# Substitutions in a nanobody against a TfoX family protein

Target, a TfoX family protein from Pseudomonadota: MPTKSAPPANRQFADYCCDLLSTQGPCVPKRMFGGWGIAIDGMTLAIIADVGGGEKLWLKGDEEARARFEAAGCERFTYQMKDRLASMGYYTAPEEAMDSQDAMRPWAQLALECALRARVAKPSKAAAKRAPARKPAAKASRKSPQASAKAKR

Starting nanobody, numbered sequentially along its chain: QVQLVESGGGLVQPGGSLRLSCAASGIDFDIIWVGWYRQAPGKQRELVARSIGYGNERYADSVKGRFTISRDNDKSTVYLQMNSLKPEDTAVYYCNIQELDPVTDDFEDSWGQGTQVTVSS

The predicted pose of the binder on its target:
Amino acid sequence: MPTKSAPPANRQFADYCCDLLSTQGPCVPKRMFGGWGIAIDGMTLAIIADVGGGEKLWLKGDEEARARFEAAGCERFTYQMKDRLASMGYYTAPEEAMDSQDAMRPWAQLALECALRARVAKPSKAAAKRAPARKPAAKASRKSPQASAKAKR
Amino acid sequence: QVQLVESGGGLVQPGGSLRLSCAASGIDFDIIWVGWYRQAPGKQRELVARSIGYGNERYADSVKGRFTISRDNDKSTVYLQMNSLKPEDTAVYYCNIQELDPVTDDFEDSWGQGTQVTVSS
């Protein structure tokens, strides 16, 4: 794999977004189909995806936080299913929040609050989370063809 | 545990067509992201086509107008129709699906083992 070359252009945006959100702790970007996920302590804090209007940062929200996102004019993640319009609890940040860590901080805090509430509200997943590695993410990191150390080169 | 099995690859002449299928089993939640990636020898794996839901489709510039991604969530199957094939399309093609866990809003990422497409005169 081409880990020794410059990251793809969309990786640069993911790194930028991780930096913006890092006021909440160490953020880890994760390649996901259609974009990137950004995680903190194993919780998804945000995703980067293009749903027809260009690649955007979508912060984790929930029904409790929905009014705060909407009052600020933030867009909810919406996509077409076969015969219905569907949405999920992710929202853009206000445009000015993308300018600095300080501007992003209140929105990053809100996203972390939503992620923590989701973790607490998931008893069967919480139990499964304590079990030995059953997740596909561990498979992807098994130094199989996707990952290579560069020090040996 | 989700398993993806690609099929429909093979050897085809330039200008020919192939239809790739990706059958998924063990799907527990809504399939939101689907996509096809390819990897030629000595090259990076690259996105060929993906969709988010129905009708939100993106294609690599090199395949626009020739390839069509589609899906049938009722059958847990993703397709790639490949027309006007060129030698440059020779690669292993991989199916990728992401499910949304509705409780955590986390995503589960699943990949197939790949199917070889060879375009040769």
């Amino acid at each position: 794999m081409p880990t020794k070359s410059a990251p793809p252009a969309n990786r640069q945006f993911a790194d930028y977004c991780c930096d913006l959100l890092s006021t909440q702790g160490p953020c880890v970007p994760k390649r996901m189909f259609g974009g990137w996920g950004i995680a903190i302590d194993g919780m998804t804090l945000a995703i980067i995806a293009d749903v027809g209007g260009g690649e955007k940062l979508w912060l984790k929200g929930d029904e409790e936080a929905r009014a705060r996102f909407e009052a600020a004019g933030c867009e909810r993640f919406t996509y077409q299913m076969k015969d219905r319009l569907a949405s999920m609890g992710y929202y853009t940040a206000p445009e000015e929040a993308m300018d600095s860590q300080d501007a992003m901080r209140p929105w990053a805090q809100l996203a972390l609050e939503c992620a923590l509430r989701a973790r607490v509200a998931k008893p069967s997943k919480a139990a499964a989370k304590r079990a030995p590695a059953r997740k596909p993410a561990a498979k992807a990191s098994r130094k199989s063809p996707q990952a290579s150390a560069k020090a040996k080169r | 545990q989700v398993q993806l099995v690609e099929s429909g690859g093979g050897l085809v002449q330039p200008g020919g067509s192939l239809r790739l299928s990706c059958a998924a089993s063990g799907i527990d939640f809504d399939i939101i992201w689907v996509g096809w990636y390819r990897q030629a020898p000595g090259k990076q794996r690259e996105l060929v086509a993906r969709s988010i839901g129905y009708g939100n489709e993106r294609y690599a510039d090199s395949v626009k107008g020739r390839f069509t991604i589609s899906r049938d969530n009722d059958k847990s199957t993703v397709y790639l129709q490949m027309n006007s094939l060129k030698p440059e399309d020779t690669a292993v093609y991989y199916c990728n699906i992401q499910e949304l866990d509705p409780v955590t809003d986390d995503f589960e990422d699943s990949w197939g083992q790949g199917t070889q497409v060879t375009v040769s005169s």

All structures and binding effects here are computed predictions, not experimental measurements.

## Trial 1

Binder Y54 (CDR2) lies against target Q80, M81 and K82 and forms a backbone hydrogen bond with Q80. Binder D105 (CDR3) touches target Y90 and forms a salt bridge with K60. How do Y54D and D105L fare against the baseline, the starting design?

Result: The prediction is essentially unchanged, so the baseline stays. D54 keeps the backbone bond, and L105 rests against target K60, G89 and Y90. Binder D106 takes over the salt bridge to K60, which may offset the charge removed next door.

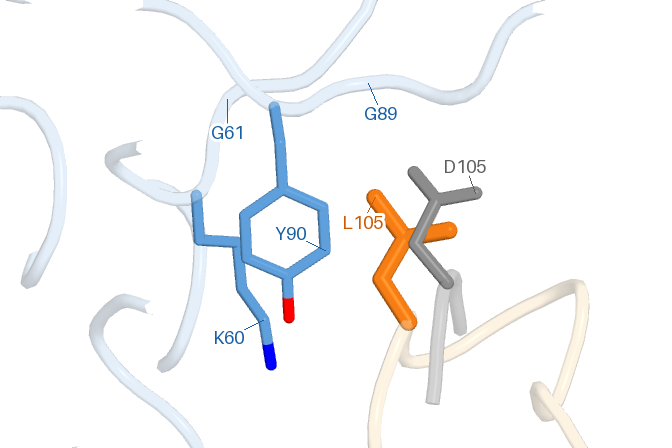
D105L near target K60, G89 and Y90, with the old side chain gray, the new one orange and target residues blue. In every panel, a dashed line is a polar contact in that particular model; some don't hold up in repeat predictions, and the text doesn't count them.

## Trial 2

Binder R58 (CDR2) forms a salt bridge with target D50. Binder Q98 (CDR3) touches target M32 and F33 and hydrogen-bonds to the F33 backbone. What follows from R58K and Q98D?

Result: Predicted binding holds level, and neither substitution is kept. D98 retains both interactions with F33, while K58 has no stable partner. The salt bridge therefore seems dispensable.

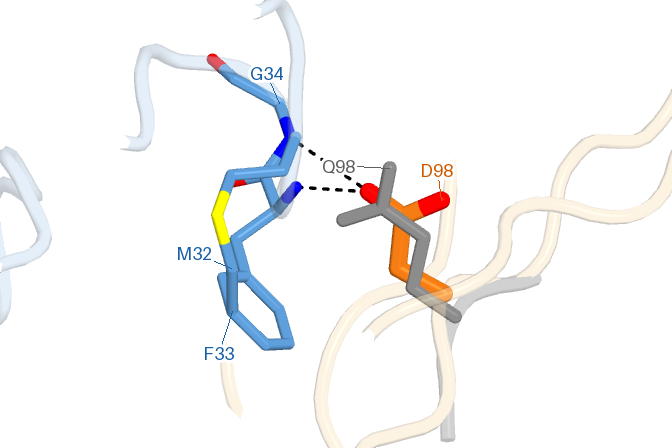
Q98D by target M32, F33 and G34, with the old binder superposed on the new pose.

## Trial 3

In the binder's CDR1, I32 touches target Y79, and W33 sits against target F33, I47, F77 and M88. What do I32G and W33P do?

Result: The predicted loss is large, and no reliable pose emerges. Removing the indole probably leaves that hydrophobic patch uncovered, though glycine and proline could also distort the loop.

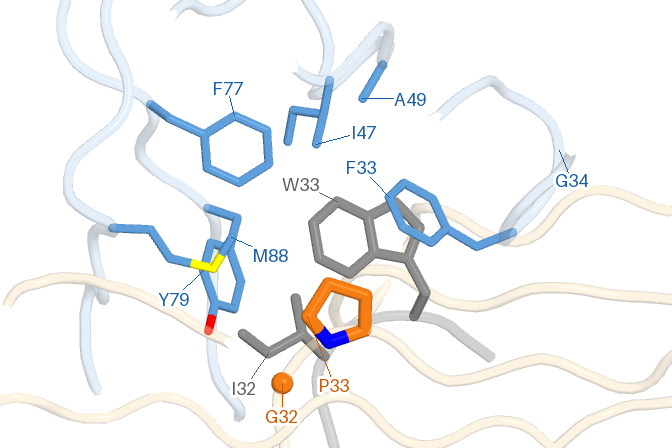
W33P and I32G near target F33, I47, F77, Y79 and M88.

## Trial 4

Binder R50 (CDR2) touches target F33 and hydrogen-bonds to the backbone of target D50. Binder D106 (CDR3) hydrogen-bonds to target T44. Do R50N and D106V change anything?

Result: There is no appreciable predicted change, and the baseline stands. N50 still touches F33, but both hydrogen bonds disappear. Such bonds may add little when water can satisfy the same groups.

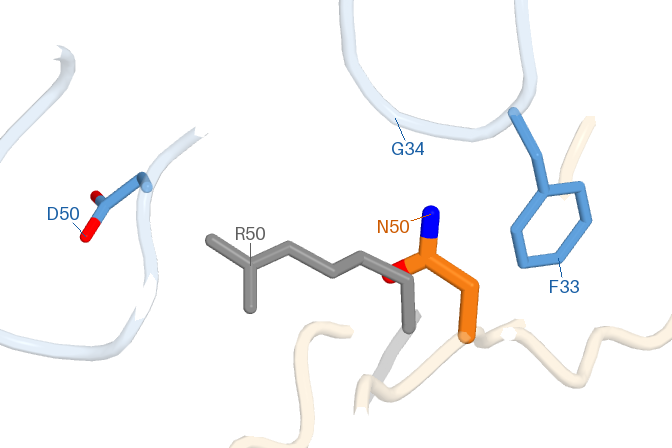
R50N beside target F33, G34 and D50.

## Trial 5

Binder V34 (CDR1) only grazes target F33, while binder Y54 runs along target Q80 to K82. How does the design respond to V34Y and Y54E?

Result: A large loss is predicted, and the binder cannot be placed with confidence. Position 34 usually points into a nanobody's core, where tyrosine may not fit, but this trial cannot separate the substitutions.

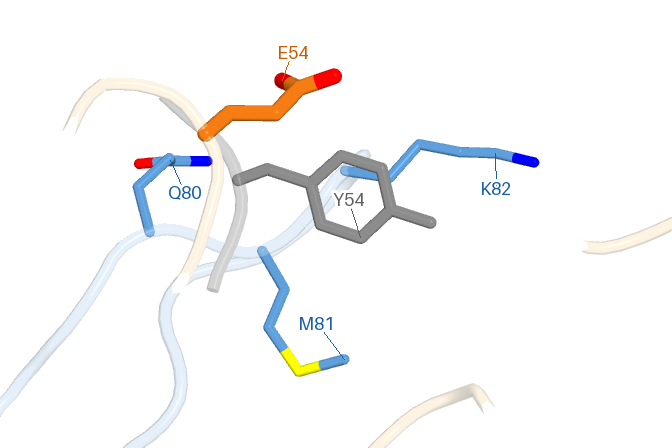
Y54E alongside target Q80, M81 and K82.

## Trial 6

Binder I32 contacts target Y79, and binder V103 (CDR3) contacts target K122. What is the effect of I32T and V103L?

Result: This pair gives a large predicted loss, with no trustworthy pose. Threonine offers Y79 less nonpolar surface, and leucine may alter the shape of CDR3. No contacts are available to test either idea.

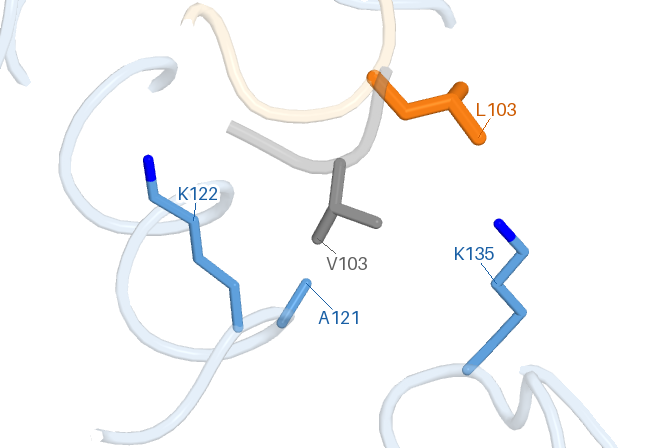
V103L near target A121, K122 and K135.

## Trial 7

Binder G35 (CDR1) brushes target F33, and binder R50 touches both F33 and the target D50 backbone. What happens with G35R and R50Y?

Result: The outcome is a predicted loss. R35 reaches F33, Y50 meets target P7 and G34 instead of its old partners, and binder D105 stops resting on target Y90. The added bulk near F33 may push the binder into a poorer fit.

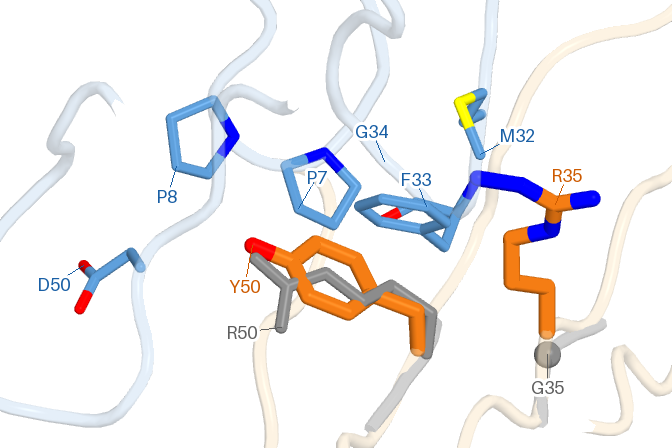
R50Y and G35R near target P7, F33, G34 and D50, with the old binder superposed on the new pose.

## Trial 8

Binder Y54 covers target Q80 to K82, and binder Q98 touches target M32 and F33. How do Y54L and Q98M compare?

Result: Together they bring a predicted loss. L54 keeps the backbone bond to Q80 but no longer lies against that residue. M98 touches only F33, without the hydrogen bond. Both new side chains give up polar groups, apparently without covering more surface in return.

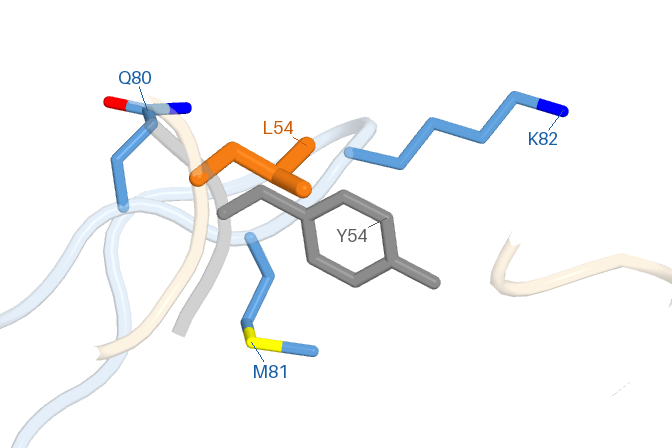
Y54L alongside target Q80, M81 and K82.

## Trial 9

Binder Y54 neighbors target K82, and binder V103 rests on target K122. What comes of Y54R and V103F?

Result: The pair yields a large predicted loss and an unresolved pose. Arginine could be repelled by K82. Alternatively, since trial 6 ended the same way, position 103 may tolerate extra bulk poorly.

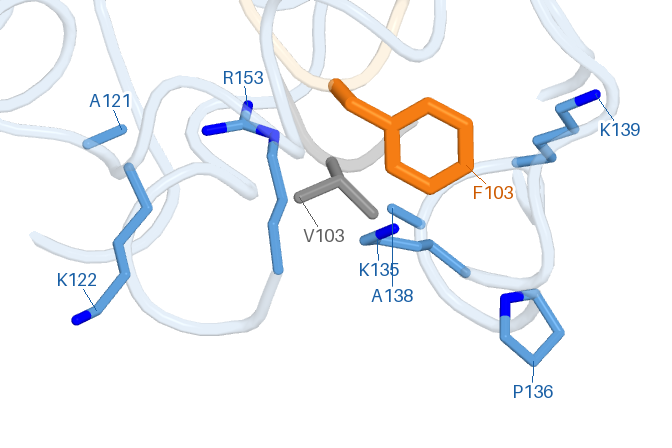
V103F near target A121, K122, K135 and R153.

## Trial 10

In CDR3, binder L100 touches target M88, and binder F107 touches target M32, M88 and Y90. What do L100I and F107Y bring?

Result: Neither a gain nor a loss is predicted, so the baseline remains. Y107 keeps only M32, but I100 adds target F33, and binder I32 reaches F33 and M88. The hydrophobic contacts seem to be redistributed with little net effect.

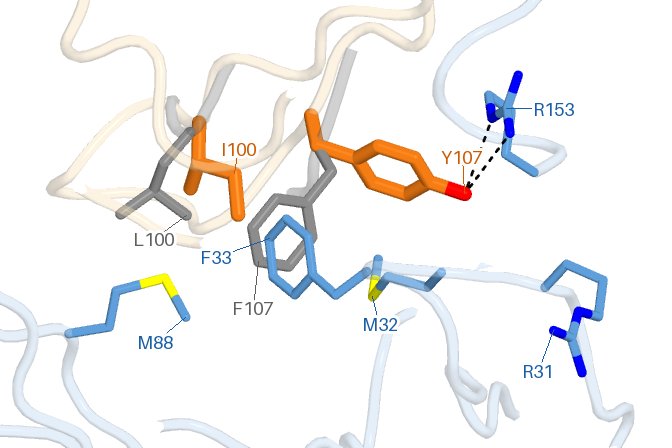
F107Y and L100I near target M32, F33 and M88, with the old binder superposed on the new pose.

## Trial 11

Binder Q98 and F107 both touch target M32, with Q98 also at F33 and F107 at M88 and Y90. How do Q98F and F107W perform?

Result: The prediction is a tie, and neither is carried forward. F98 lies against M32 and F33 without a hydrogen bond, while W107 retains only M32. An aromatic ring at 98 may make up for what 107 surrenders.

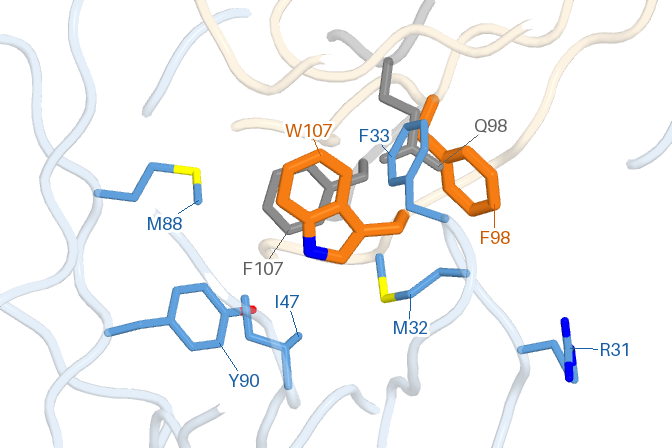
F107W and Q98F near target M32, F33, M88 and Y90.

## Trial 12

Binder S51 (CDR2) makes marginal contact with target F33, and binder D109 (CDR3) has no stable partner. What results from S51Y and D109E?

Result: A loss is predicted. Both new residues merely graze F33. As the binder shifts, its I52 reaches target Y79, but its D105 leaves target Y90 and its D74 loses a salt bridge to target K82. Accommodating the tyrosine may drive this movement.

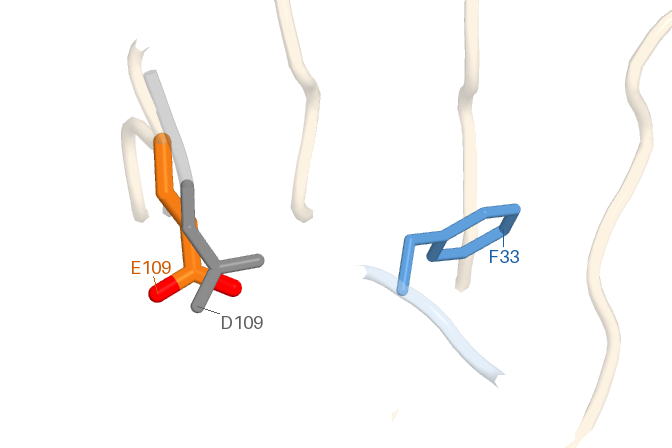
D109E near target F33.

## Trial 13

Binder L100 touches target M88. Binder D105 pairs with target K60 and hydrogen-bonds through its backbone to target Y90. Where do L100Y and D105G lead?

Result: They give a predicted gain and enter the baseline. Y100 spans M88 and Y90 and hydrogen-bonds to the backbone of target G89. The binder backbone bonds to K60 at T104 and G105, and binder D106 takes up the salt bridge. Similar K60 contacts appeared in trial 1 without benefit, so the tyrosine, a closer approach allowed by glycine, or both may matter.

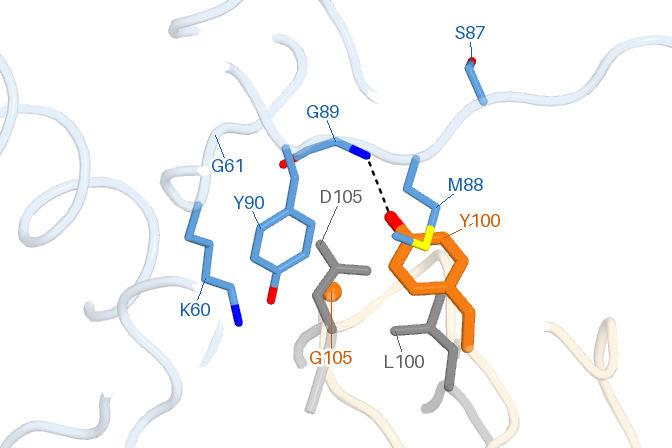
D105G and L100Y near target K60, M88, G89 and Y90.

## Trial 14

In this baseline, binder F107 contacts target M32, F33, I47, M88 and Y90, and binder Y54 still lines target Q80 to K82. What do Y54S and F107V do?

Result: The design takes a predicted loss. S54 keeps the backbone bond to Q80, but V107 reaches only M32 and F33, and binder D106 loses its salt bridge to target K60. Valine is probably too small to span this hydrophobic patch.

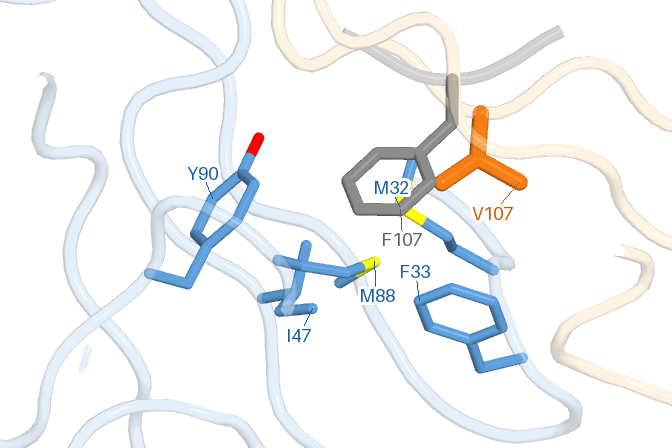
F107V near target M32, F33, I47, M88 and Y90.

## Trial 15

Binder I32 rests on target Y79, and binder F107 occupies the patch between target M32 and Y90. How do I32L and F107L fare?

Result: Here the predicted loss is large. L32 adds target M88, but L107 lets go of target F33 and Y90, and binder Y100 also leaves Y90. Leucine may be a poor replacement for a flat ring among aromatic neighbors, although the contacts do not fully explain so large a drop.

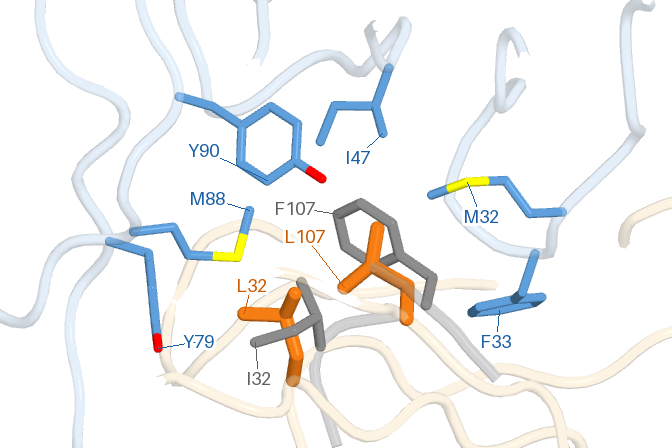
F107L and I32L near target F33, Y79, M88 and Y90.

## Trial 16

Binder Y54 lies along target Q80 to K82, while binder Q98 now touches only target F33 and bonds to its backbone. What is the outcome of Y54E and Q98W?

Result: A gain is predicted, and both join the baseline. W98 covers target M32 and F33, and binder W33 now bonds to the F33 backbone. E54 keeps the Q80 bond and adds one to the K82 backbone. The broad indole and an acid near lysine could each help. In hindsight, V34Y is the likelier cause of the loss in trial 5.

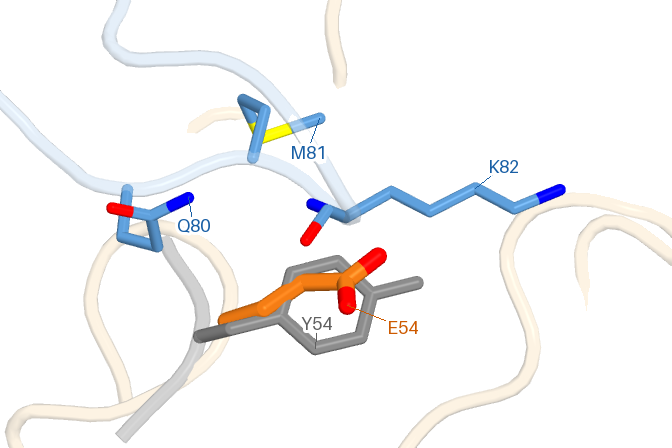
Y54E alongside target Q80, M81 and K82, with the old binder superposed on the new pose.

## Trial 17

Binder F107 still touches target M32, F33, I47, M88 and Y90, while binder D109 has no lasting contact. What follows from F107Q and D109N?

Result: The prediction shows a large loss. Q107 stays by F33 and hydrogen-bonds to Y90 but abandons M32, I47 and M88, and N109 remains unpartnered. The new bond probably cannot repay the cost of placing an amide in a nonpolar site.

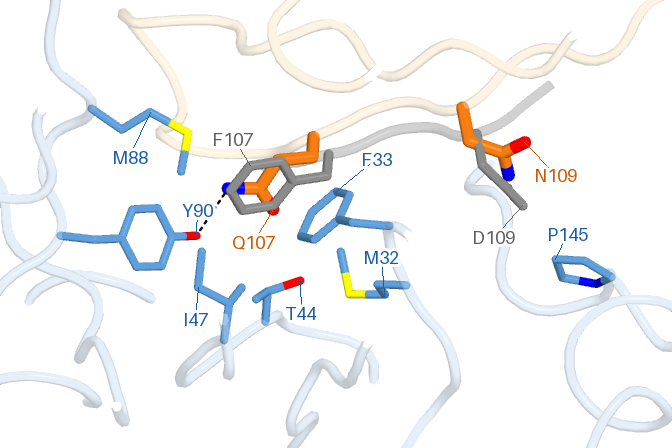
F107Q and D109N near target M32, F33, I47, M88 and Y90.

## Trial 18

Binder I32 now touches target Y79 and M88, and binder D109 still lacks a partner. What do I32P and D109E do?

Result: This pair produces a predicted gain and becomes the baseline. P32 keeps both contacts, and E109 makes no stable ones. Binder W33 reaches M88 and binder I52 reaches Y79, while some polar contacts lapse, including the bridge from binder R58 to target D50. Proline may hold CDR1 in a favorable shape, but its effect is not isolated.

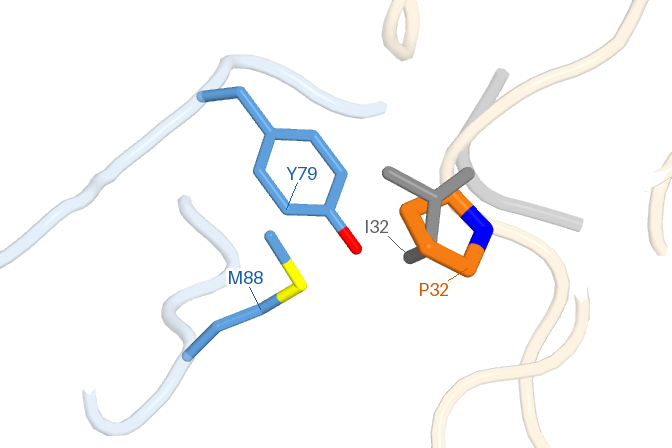
I32P beside target Y79 and M88.

## The final design

The best design carries I32P, Y54E, Q98W, L100Y, D105G and D109E. It has a confidently modelled interface and a large predicted gain over the start.

Final sequence: QVQLVESGGGLVQPGGSLRLSCAASGIDFDIPWVGWYRQAPGKQRELVARSIGEGNERYADSVKGRFTISRDNDKSTVYLQMNSLKPEDTAVYYCNIWEYDPVTGDFEESWGQGTQVTVSS

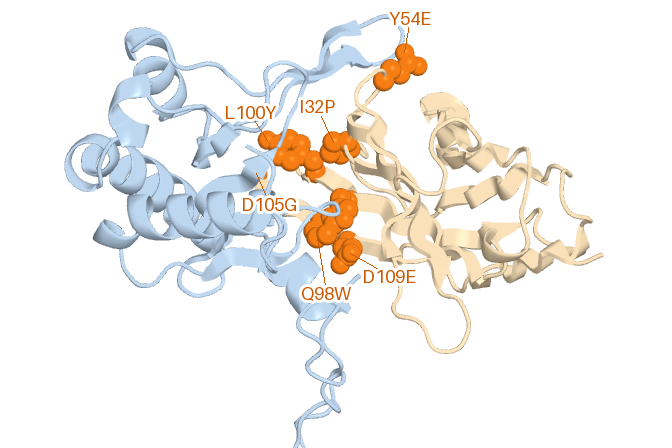
The final complex, with the target pale blue, the binder pale orange and side chains that differ from the start as orange spheres.

## What this target wants

The predictions favor aromatic cover for the hydrophobic surface formed by target M32, F33, I47, F77, M88 and Y90. Binder W33, W98, Y100 and F107 provide it, while the compact, nonpolar P32 and I52 meet target Y79.

At the edges, they favor a backbone hydrogen bond from binder position 54 to target Q80, with glutamate suiting the neighboring K82. Target K60 is held by the binder backbone at T104 and G105 and by the acid D106. The salt bridge to target D50 appears optional.

Predicted losses accompany replacing W33 with proline, putting a nonaromatic residue at binder position 107, or enlarging binder positions 34, 35, 51 or 103. Glycine, threonine or leucine at binder position 32, and arginine, leucine or serine at 54, also appear only in designs with predicted losses. Because every substitution comes in a pair, these preferences remain inferences.